# Mutating a minibinder against a PTS EIIB type-3 domain-containing protein

The target is a PTS EIIB type-3 domain-containing protein from Coprobacillaceae.

Target sequence: MNLLKILICCGGGFSSSYVTTRMQKQIKENHLENQVQIDFSPFSLMHEVIDQYDVVMCCPHLLMEIKLHFKDTGVPLYVLPPRMYGLMKLTEIVDDAKGVIDIYKQTKQNPVYFPGEENILRVTRINSYRHTHGGKDYGDI

Starting binder sequence: SREERRLFNMLPSLDDRYLALSKLARRLEKEGGGKRELREVKREMRRLERIARRIKREMERIEEQ

Here is the predicted structure of the unmutated complex.
């Protein structure tokens, strides 16, 4: 229970590869290589690698593709709030990843949403759910 | 930076268009017809790849300043 494995997913791999590069630099700068691993995949290749990861964090433009065509593989998928995807802050992404995993374990719903954020495109937060709500728990699930 | 963020925001729209084109290419390949259409789709996909690479290189240059 040591290494958190996150897959960043987007439509063509263009934005997710850059996001991943930026967060990998933050991992190195903060000496977190033994705690978190972040990789990327275009959506079309996601299912080939998904079993290697604890969570998939998807760019906002994948929302409709996921709603219409997603099949639960046993790995939680989470569509990121648009402003979080653009800011590429490692600490916030990691904290949301942990929250998503916890919700998935408790509810088995996939894709995963935090309470009150089921319309993810209207969510404006730039920090993780927990950091935005003052560290409060996700409520009783 | 402002300019790095502006450049980054161009990438998700290219990702979205690329996904749509990749789905169309697969459908054309599966149906076996439309060789001209398939070539045009793949040419556009390659154009998007080149645009994305240029944008990413520019963002890397700005970050290194």
């Amino acid at each position: 229970m040591n290494l958190l494995k996150i897959l960043i997913c987007c439509g063509g791999g263009f934005s997710s590869s850059y996001v991943t590069t930026r967060m990998q630099k933050q991992i190195k700068e903060n000496h977190l290589e033994n705690q978190v691993q972040i990789d990327f995949s275009p959506f079309s290749l996601m299912h080939e690698v998904i079993d290697q990861y604890d969570v998939v964090m998807c760019c906002p433009h994948l929302l409709m593709e996921i709603k219409l065509h997603f099949k639960d593989t046993g790995v939680p998928l989470y569509v990121l709030p648009p402003r979080m995807y653009g800011l590429m802050k490692l600490t916030e992404i990691v904290d949301d990843a942990k929250g998503v995993i916890d919700i998935y374990k408790q509810t088995k719903q996939n894709p995963v949403y935090f309470p009150g954020e089921e319309n993810i495109l209207r969510v404006t937060r730039i920090n993780s759910y927990r950091h935005t709500h003052g560290g409060k728990d996700y409520g009783d699930i | 930076s402002r300019e790095e963020r502006r450049l980054f925001n161009m990438l998700p729209s290219l990702d979205d268009r690329y996904l749509a084109l990749s789905k169309l290419a697969r459908r054309l390949e599966k149906e076996g017809g439309g060789k001209r259409e398939l070539r045009e789709v793949k040419r556009e996909m390659r154009r998007l790849e080149r645009i994305a690479r240029r944008i990413k290189r520019e963002m890397e240059r700005i970050e290194e300043q």

All structures and binding effects described here are computed predictions, not measurements.

## Trial 1: Ala52 to Tyr

Q: What is this binder mutation likely to do to binding?

A: Likely diminish it greatly, so the starting sequence remains the working design. Both side chains, on helix 2, touch target Phe14, but with tyrosine, binder Leu11 loses that residue and binder Lys56 loses its hydrogen bond to target Ser17. The ring probably crowds a space suited to alanine.

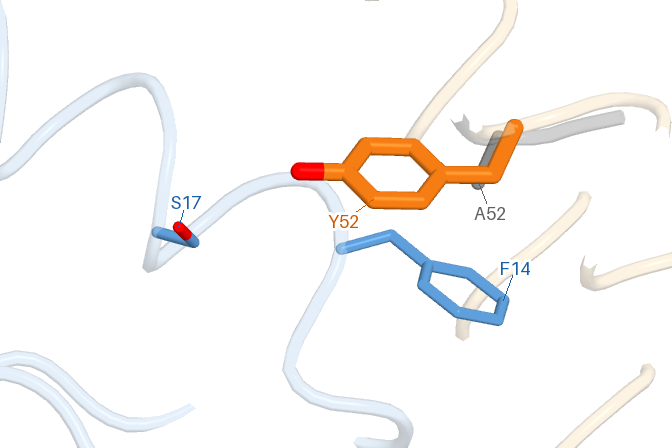
Ala52 to Tyr near target Phe14 and Ser17, with the old side chain gray, the new one orange and target residues blue. In every panel, a dashed line is a polar contact in that particular model; the discussion ignores those that don't recur across predictions.

## Trial 2: Phe8 to Lys, Leu11 to Gln

Q: Is this variant worth pursuing for binding?

A: No, it is predicted to bind far worse. On helix 1, Phe8 nestles among target Ser15, Tyr18, Val19, Tyr85, Gly86 and Met88. Lysine abandons that largely nonpolar patch and brings positive charge near target Arg22, while Gln11 loses target Phe14. Either mutation could be costly.

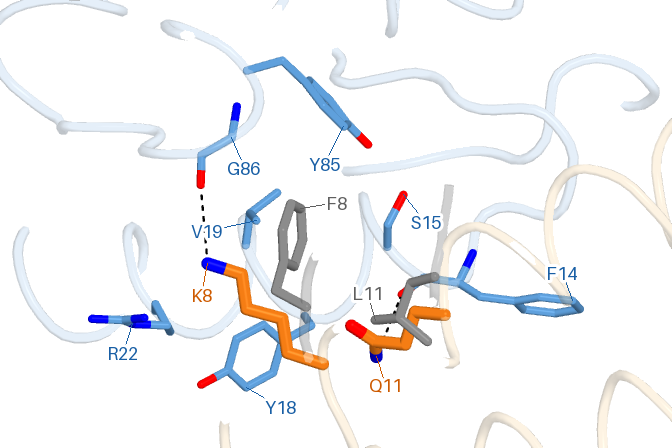
Phe8 to Lys and Leu11 to Gln, with target residues including Phe14, Tyr18 and Arg22.

## Trial 3: Glu4 to Ile, Glu64 to Ala

Q: Is this variant predicted to be the better binder?

A: No, it is predicted comparable and is set aside. Isoleucine gives up Glu4's hydrogen bond to target Tyr18 and salt bridge to target Arg22, but binder Glu63 now bonds to that tyrosine, perhaps compensating. Position 64 makes no lasting contact either way.

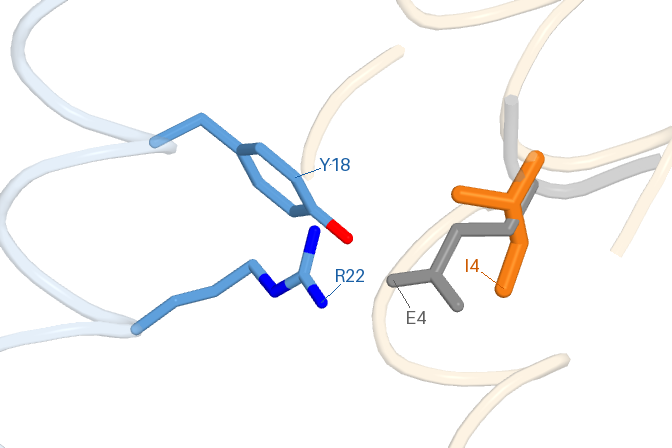
Glu4 to Ile beside target Tyr18 and Arg22.

## Trial 4: Leu11 to Phe, Tyr18 to Thr, Lys23 to Arg

Q: What do these helix 1 mutations do to the strength of the complex?

A: They are predicted to weaken it greatly. Phe11 adds contact with target Tyr18, Arg23 adds a hydrogen bond to target His69, and Thr18 keeps target Gly12 and Phe14. However, binder Glu4 and Pro12 lose their contacts. New contacts do not guarantee improvement, and no single mutation can be blamed.

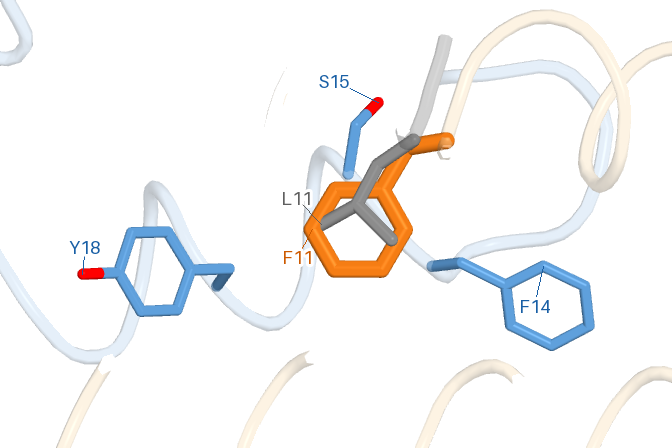
Leu11 to Phe beside target Phe14, Ser15 and Tyr18.

## Trial 5: Leu19 to Phe, Glu60 to Leu

Q: Would this variant bind better or worse than the working design?

A: Better, by prediction, and both mutations are carried forward. Phe19 keeps target Gly11 and Glu65 and reaches target Phe43. Leu60 rests against target Tyr18, which glutamate only grazes. Both add nonpolar contact with aromatic rings, a plausible source of the gain.

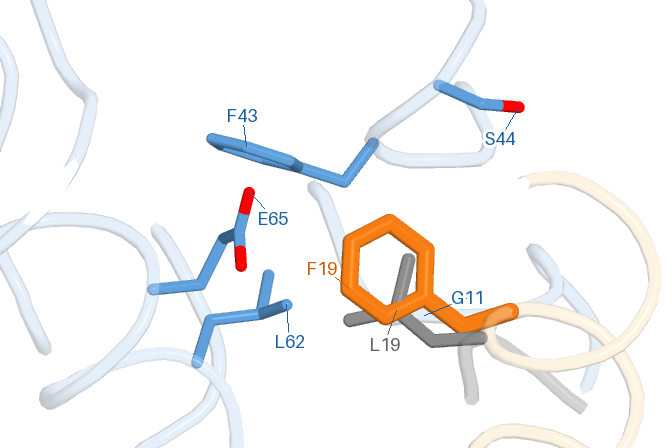
Leu19 to Phe, with target residues including Gly11, Phe43 and Glu65.

## Trial 6: Asp15 to Asn

Q: Does this mutation weaken or strengthen binding?

A: It sharply weakens predicted binding, leaving no reliable bound structure. Binder Asp15 hydrogen-bonds to the target backbone from Gly12 through Ser15, and to that serine's side chain. Backbone NH groups where a loop enters a helix favor negative charge, which probably explains why neutral asparagine cannot substitute.

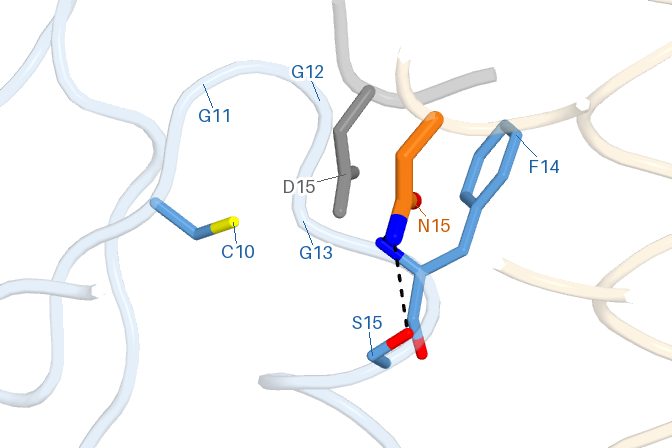
Asp15 to Asn beside target Cys10 through Ser15.

## Trial 7: Tyr18 to Met

Q: What is replacing binder Tyr18 with methionine likely to do to binding?

A: Likely enhance it, so Met18 joins the working design. Both side chains lie against target Gly12 and Phe14, so the contacts do not explain the gain. Flexible methionine may simply fit more comfortably.

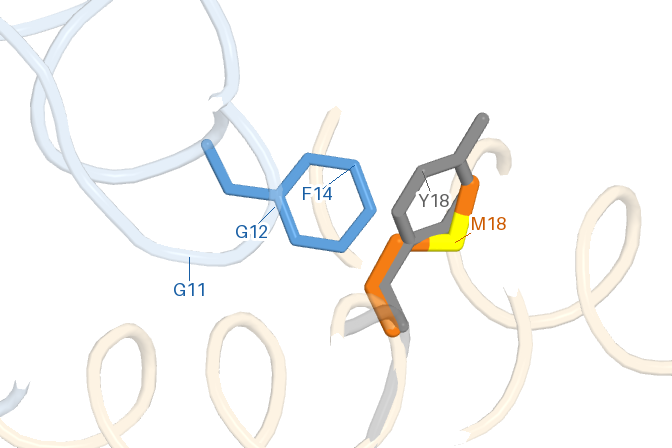
Tyr18 to Met beside target Gly11, Gly12 and Phe14.

## Trial 8: Glu40 to Ala

Q: Is this variant worth pursuing?

A: Not for binding, which is predicted to be unchanged, so Glu40 stays. This helix 2 position has no stable target contact with either side chain. Binder Phe8 picks up target Met88 without evident benefit.

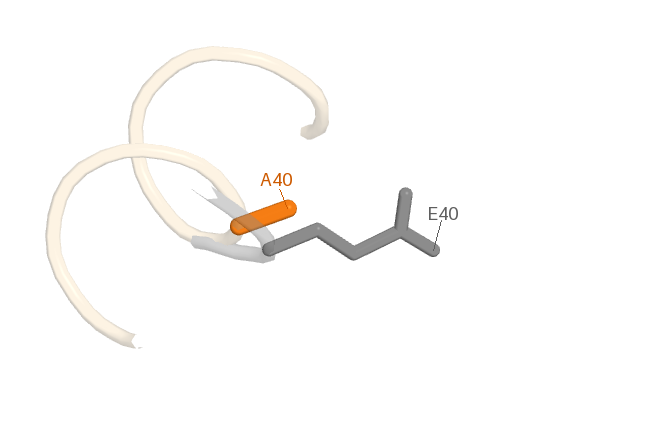
Glu40 to Ala, with no target residue close enough to draw.

## Trial 9: Phe8 to Val, Ala52 to Arg

Q: Is this variant predicted to be the better binder?

A: No, it is predicted far worse and cannot be confidently placed on the target. Valine may underfill Phe8's site around target Val19 and Tyr85, while arginine may crowd target Phe14. The two effects cannot be separated.

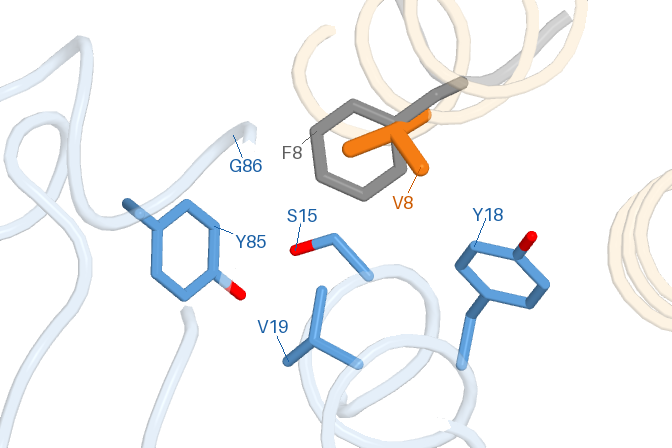
Phe8 to Val, laid onto the working design's pose, near target Ser15, Tyr18, Val19, Tyr85 and Gly86.

## Trial 10: Ser22 to Thr

Q: What does this mutation do to the strength of the complex?

A: Nothing notable is predicted, and Ser22 stays. Both small hydroxyl side chains merely brush target Ser44, suggesting a peripheral position. Binder Arg26 gains contact with that serine, to little effect.

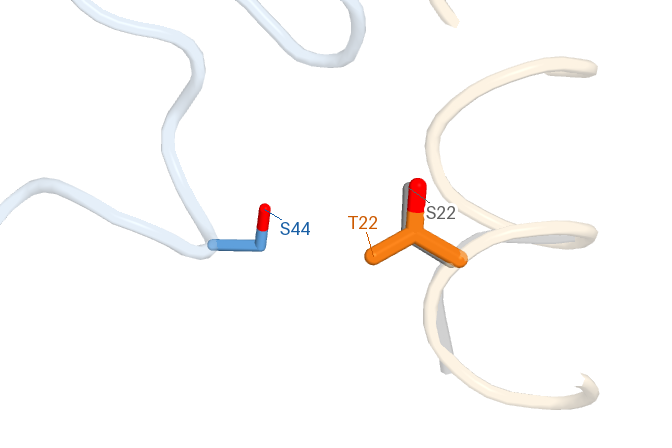
Ser22 to Thr beside target Ser44.

## Trial 11: Met59 to Ala

Q: Would this variant bind better or worse than the working design?

A: Neither; predicted binding is about the same, and Met59 stays. Alanine still touches target Tyr18, so methionine's extra length appears dispensable.

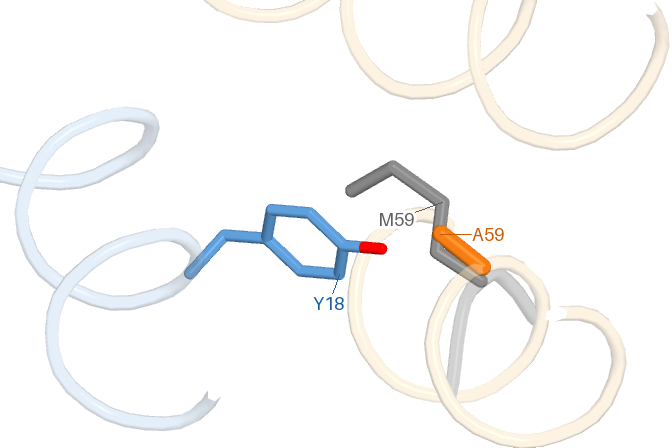
Met59 to Ala beside target Tyr18.

## Trial 12: Glu4 to His, Asp15 to Ser, Glu63 to Met

Q: Do these mutations weaken or strengthen binding?

A: They greatly weaken predicted binding, and no dependable pose emerges. They remove the acids that engage target Arg22, the Gly12 to Ser15 backbone and Lys25, respectively. Trial 6 makes losing Asp15 the leading suspect, although it is not isolated here.

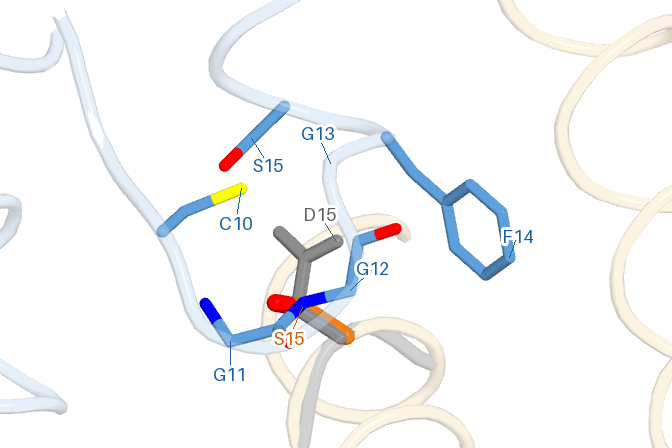
Asp15 to Ser, laid onto the working design's pose, beside target Cys10 through Ser15.

## Trial 13: Glu4 to Val, Met59 to Ala, Leu60 to Phe

Q: What are these mutations likely to do to binding?

A: Likely nothing, so the working design stands. Phe60 keeps target Tyr18 and Thr21 and adds Arg22, and Ala59 still meets that tyrosine. Val4 forfeits glutamate's polar contacts, and binder Lys56 loses target Thr21. Gains and losses may cancel, or all be small.

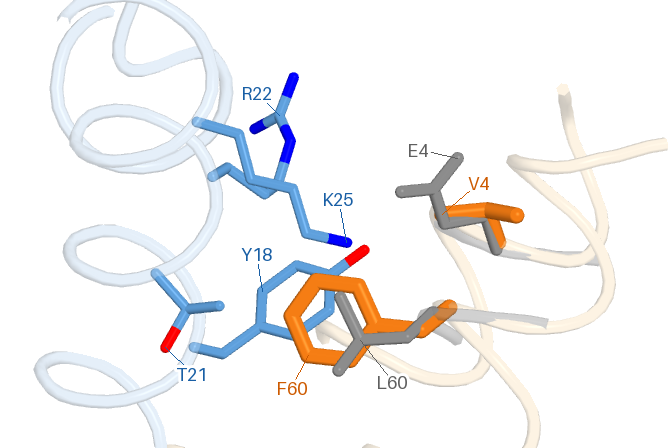
Leu60 to Phe and Glu4 to Val near target Tyr18, Thr21, Arg22 and Lys25.

## Trial 14: Asp15 to Tyr

Q: Is this variant worth pursuing for binding?

A: No, it is expected to bind far worse, and its placement is uncertain. Tyrosine lacks aspartate's charge and is probably too bulky for the target's tight, glycine-rich loop.

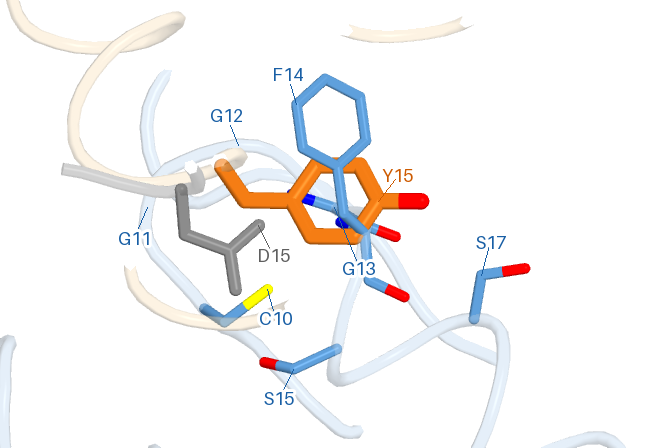
Asp15 to Tyr, laid onto the working design's pose, near target Cys10 through Ser15 and Ser17.

## Trial 15: Lys56 to Asn

Q: Is this variant predicted to be the better binder?

A: No, predicted worse. From helix 2, Lys56 lies along target Tyr18 and hydrogen-bonds to target Ser17 and Thr21. Asparagine, apparently too short, only skims the surface, and binder Leu60 also loses target Thr21.

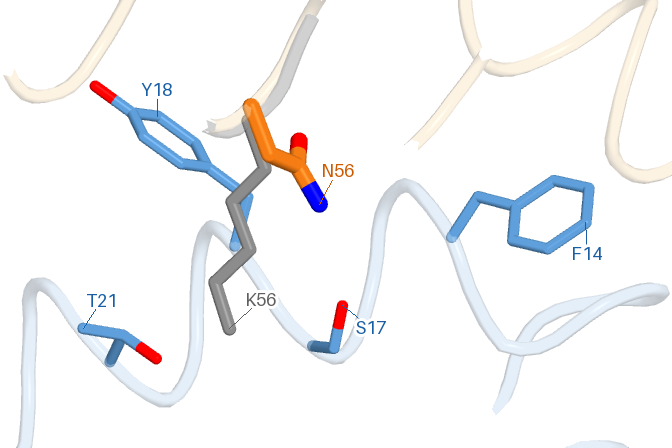
Lys56 to Asn near target Phe14, Ser17, Tyr18 and Thr21.

## Trial 16: Asp16 to Ser, Leu60 to Tyr

Q: What does this pair do to the strength of the complex?

A: It greatly weakens the modelled complex. Asp16 presses against and hydrogen-bonds to target His61, which serine hardly reaches. Tyr60 keeps leucine's partners, target Tyr18 and Thr21. Since trial 13 tolerates a ring at position 60, losing Asp16 seems the likelier cause, though tyrosine's hydroxyl could contribute.

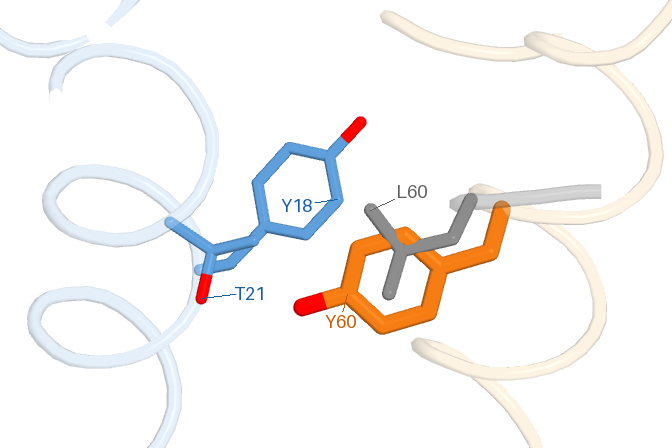
Leu60 to Tyr beside target Tyr18 and Thr21.

## Trial 17: Glu4 to Val, Pro12 to Gln, Glu49 to Arg

Q: Would this variant bind better or worse than the working design?

A: It is predicted to bind better, and all three mutations are kept. Gln12 retains target His61 and adds Tyr85, and replacing proline may also steady helix 1. Arg49 touches target Phe14 as glutamate does, while Val4 gives up the bonds to target Tyr18 and Arg22. The credit belongs to the combination.

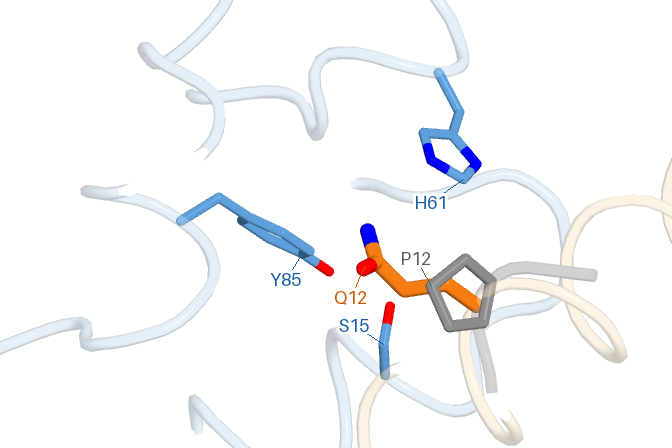
Pro12 to Gln near target Ser15, His61 and Tyr85.

## Trial 18: Phe19 to Leu

Q: Does this reversal weaken or strengthen binding?

A: Neither; predicted binding holds steady, and Phe19 stays. Leucine now reaches the same target residues, Gly11, Phe43 and Glu65. This hints that Leu60 matters more in trial 5, although the surrounding sequence differs.

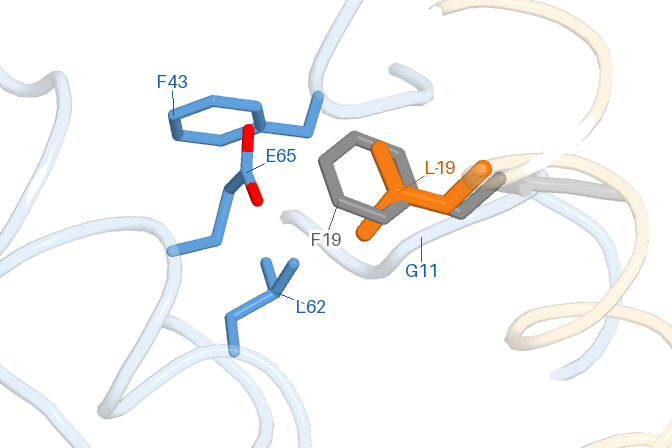
Phe19 to Leu near target Gly11, Phe43, Leu62 and Glu65.

## Trial 19: Gly34 to Ala, Met59 to Ala

Q: What is this pair likely to do to binding?

A: Likely nothing, and neither is kept. Position 34, in the binder's loop, forms no persistent target contact, and Ala59 again preserves the contact with target Tyr18.

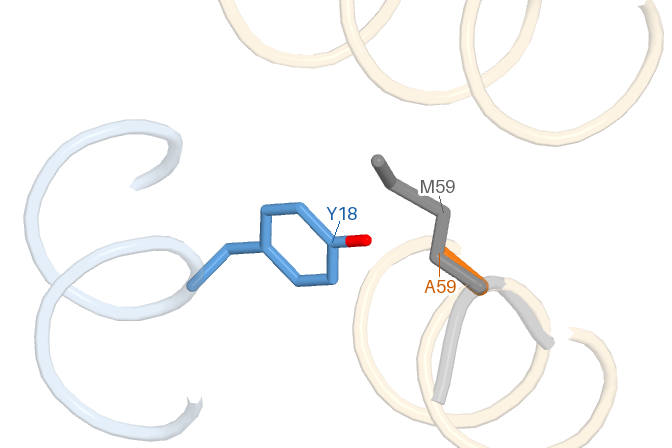
Met59 to Ala beside target Tyr18.

## The final design

The best design comes from trial 17 and is predicted to bind far better than the start, with a confidently modelled interface. It carries Glu4 to Val, Pro12 to Gln, Tyr18 to Met, Leu19 to Phe, Glu49 to Arg and Glu60 to Leu.

Final binder sequence: SREVRRLFNMLQSLDDRMFALSKLARRLEKEGGGKRELREVKREMRRLRRIARRIKREMLRIEEQ

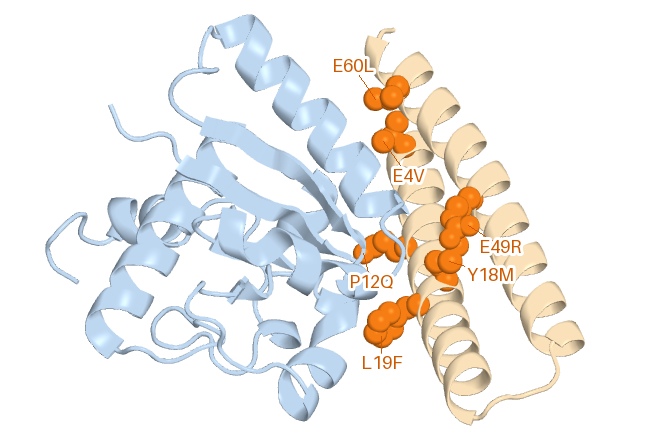
The final complex, with the target pale blue, the binder pale orange and side chains that differ from the start as orange spheres.

## What this target wants from a binder

Above all, the predictions favor aspartate at binder position 15, bonded to the target backbone from Gly12 to Ser15. Every variant replacing it fares far worse. Around target Phe14, they favor a small residue at 52 and methionine over tyrosine at 18. At 56, they favor lysine's long reach to target Ser17 and Thr21.

Evidence from combined mutations is less direct. It supports nonpolar Phe8 and Leu11 against the target helix that begins at Phe14, Leu60 on target Tyr18, Asp16 on target His61, and Gln12 reaching target Tyr85. Binder position 19 accepts leucine or phenylalanine, while 4, 22, 34, 40, 59 and 64 appear tolerant.

The predictions argue against removing the charge at binder position 15, adding bulk at 52 or shortening 56 and, more tentatively, against a small or charged side chain at 8 or losing the acid at 16.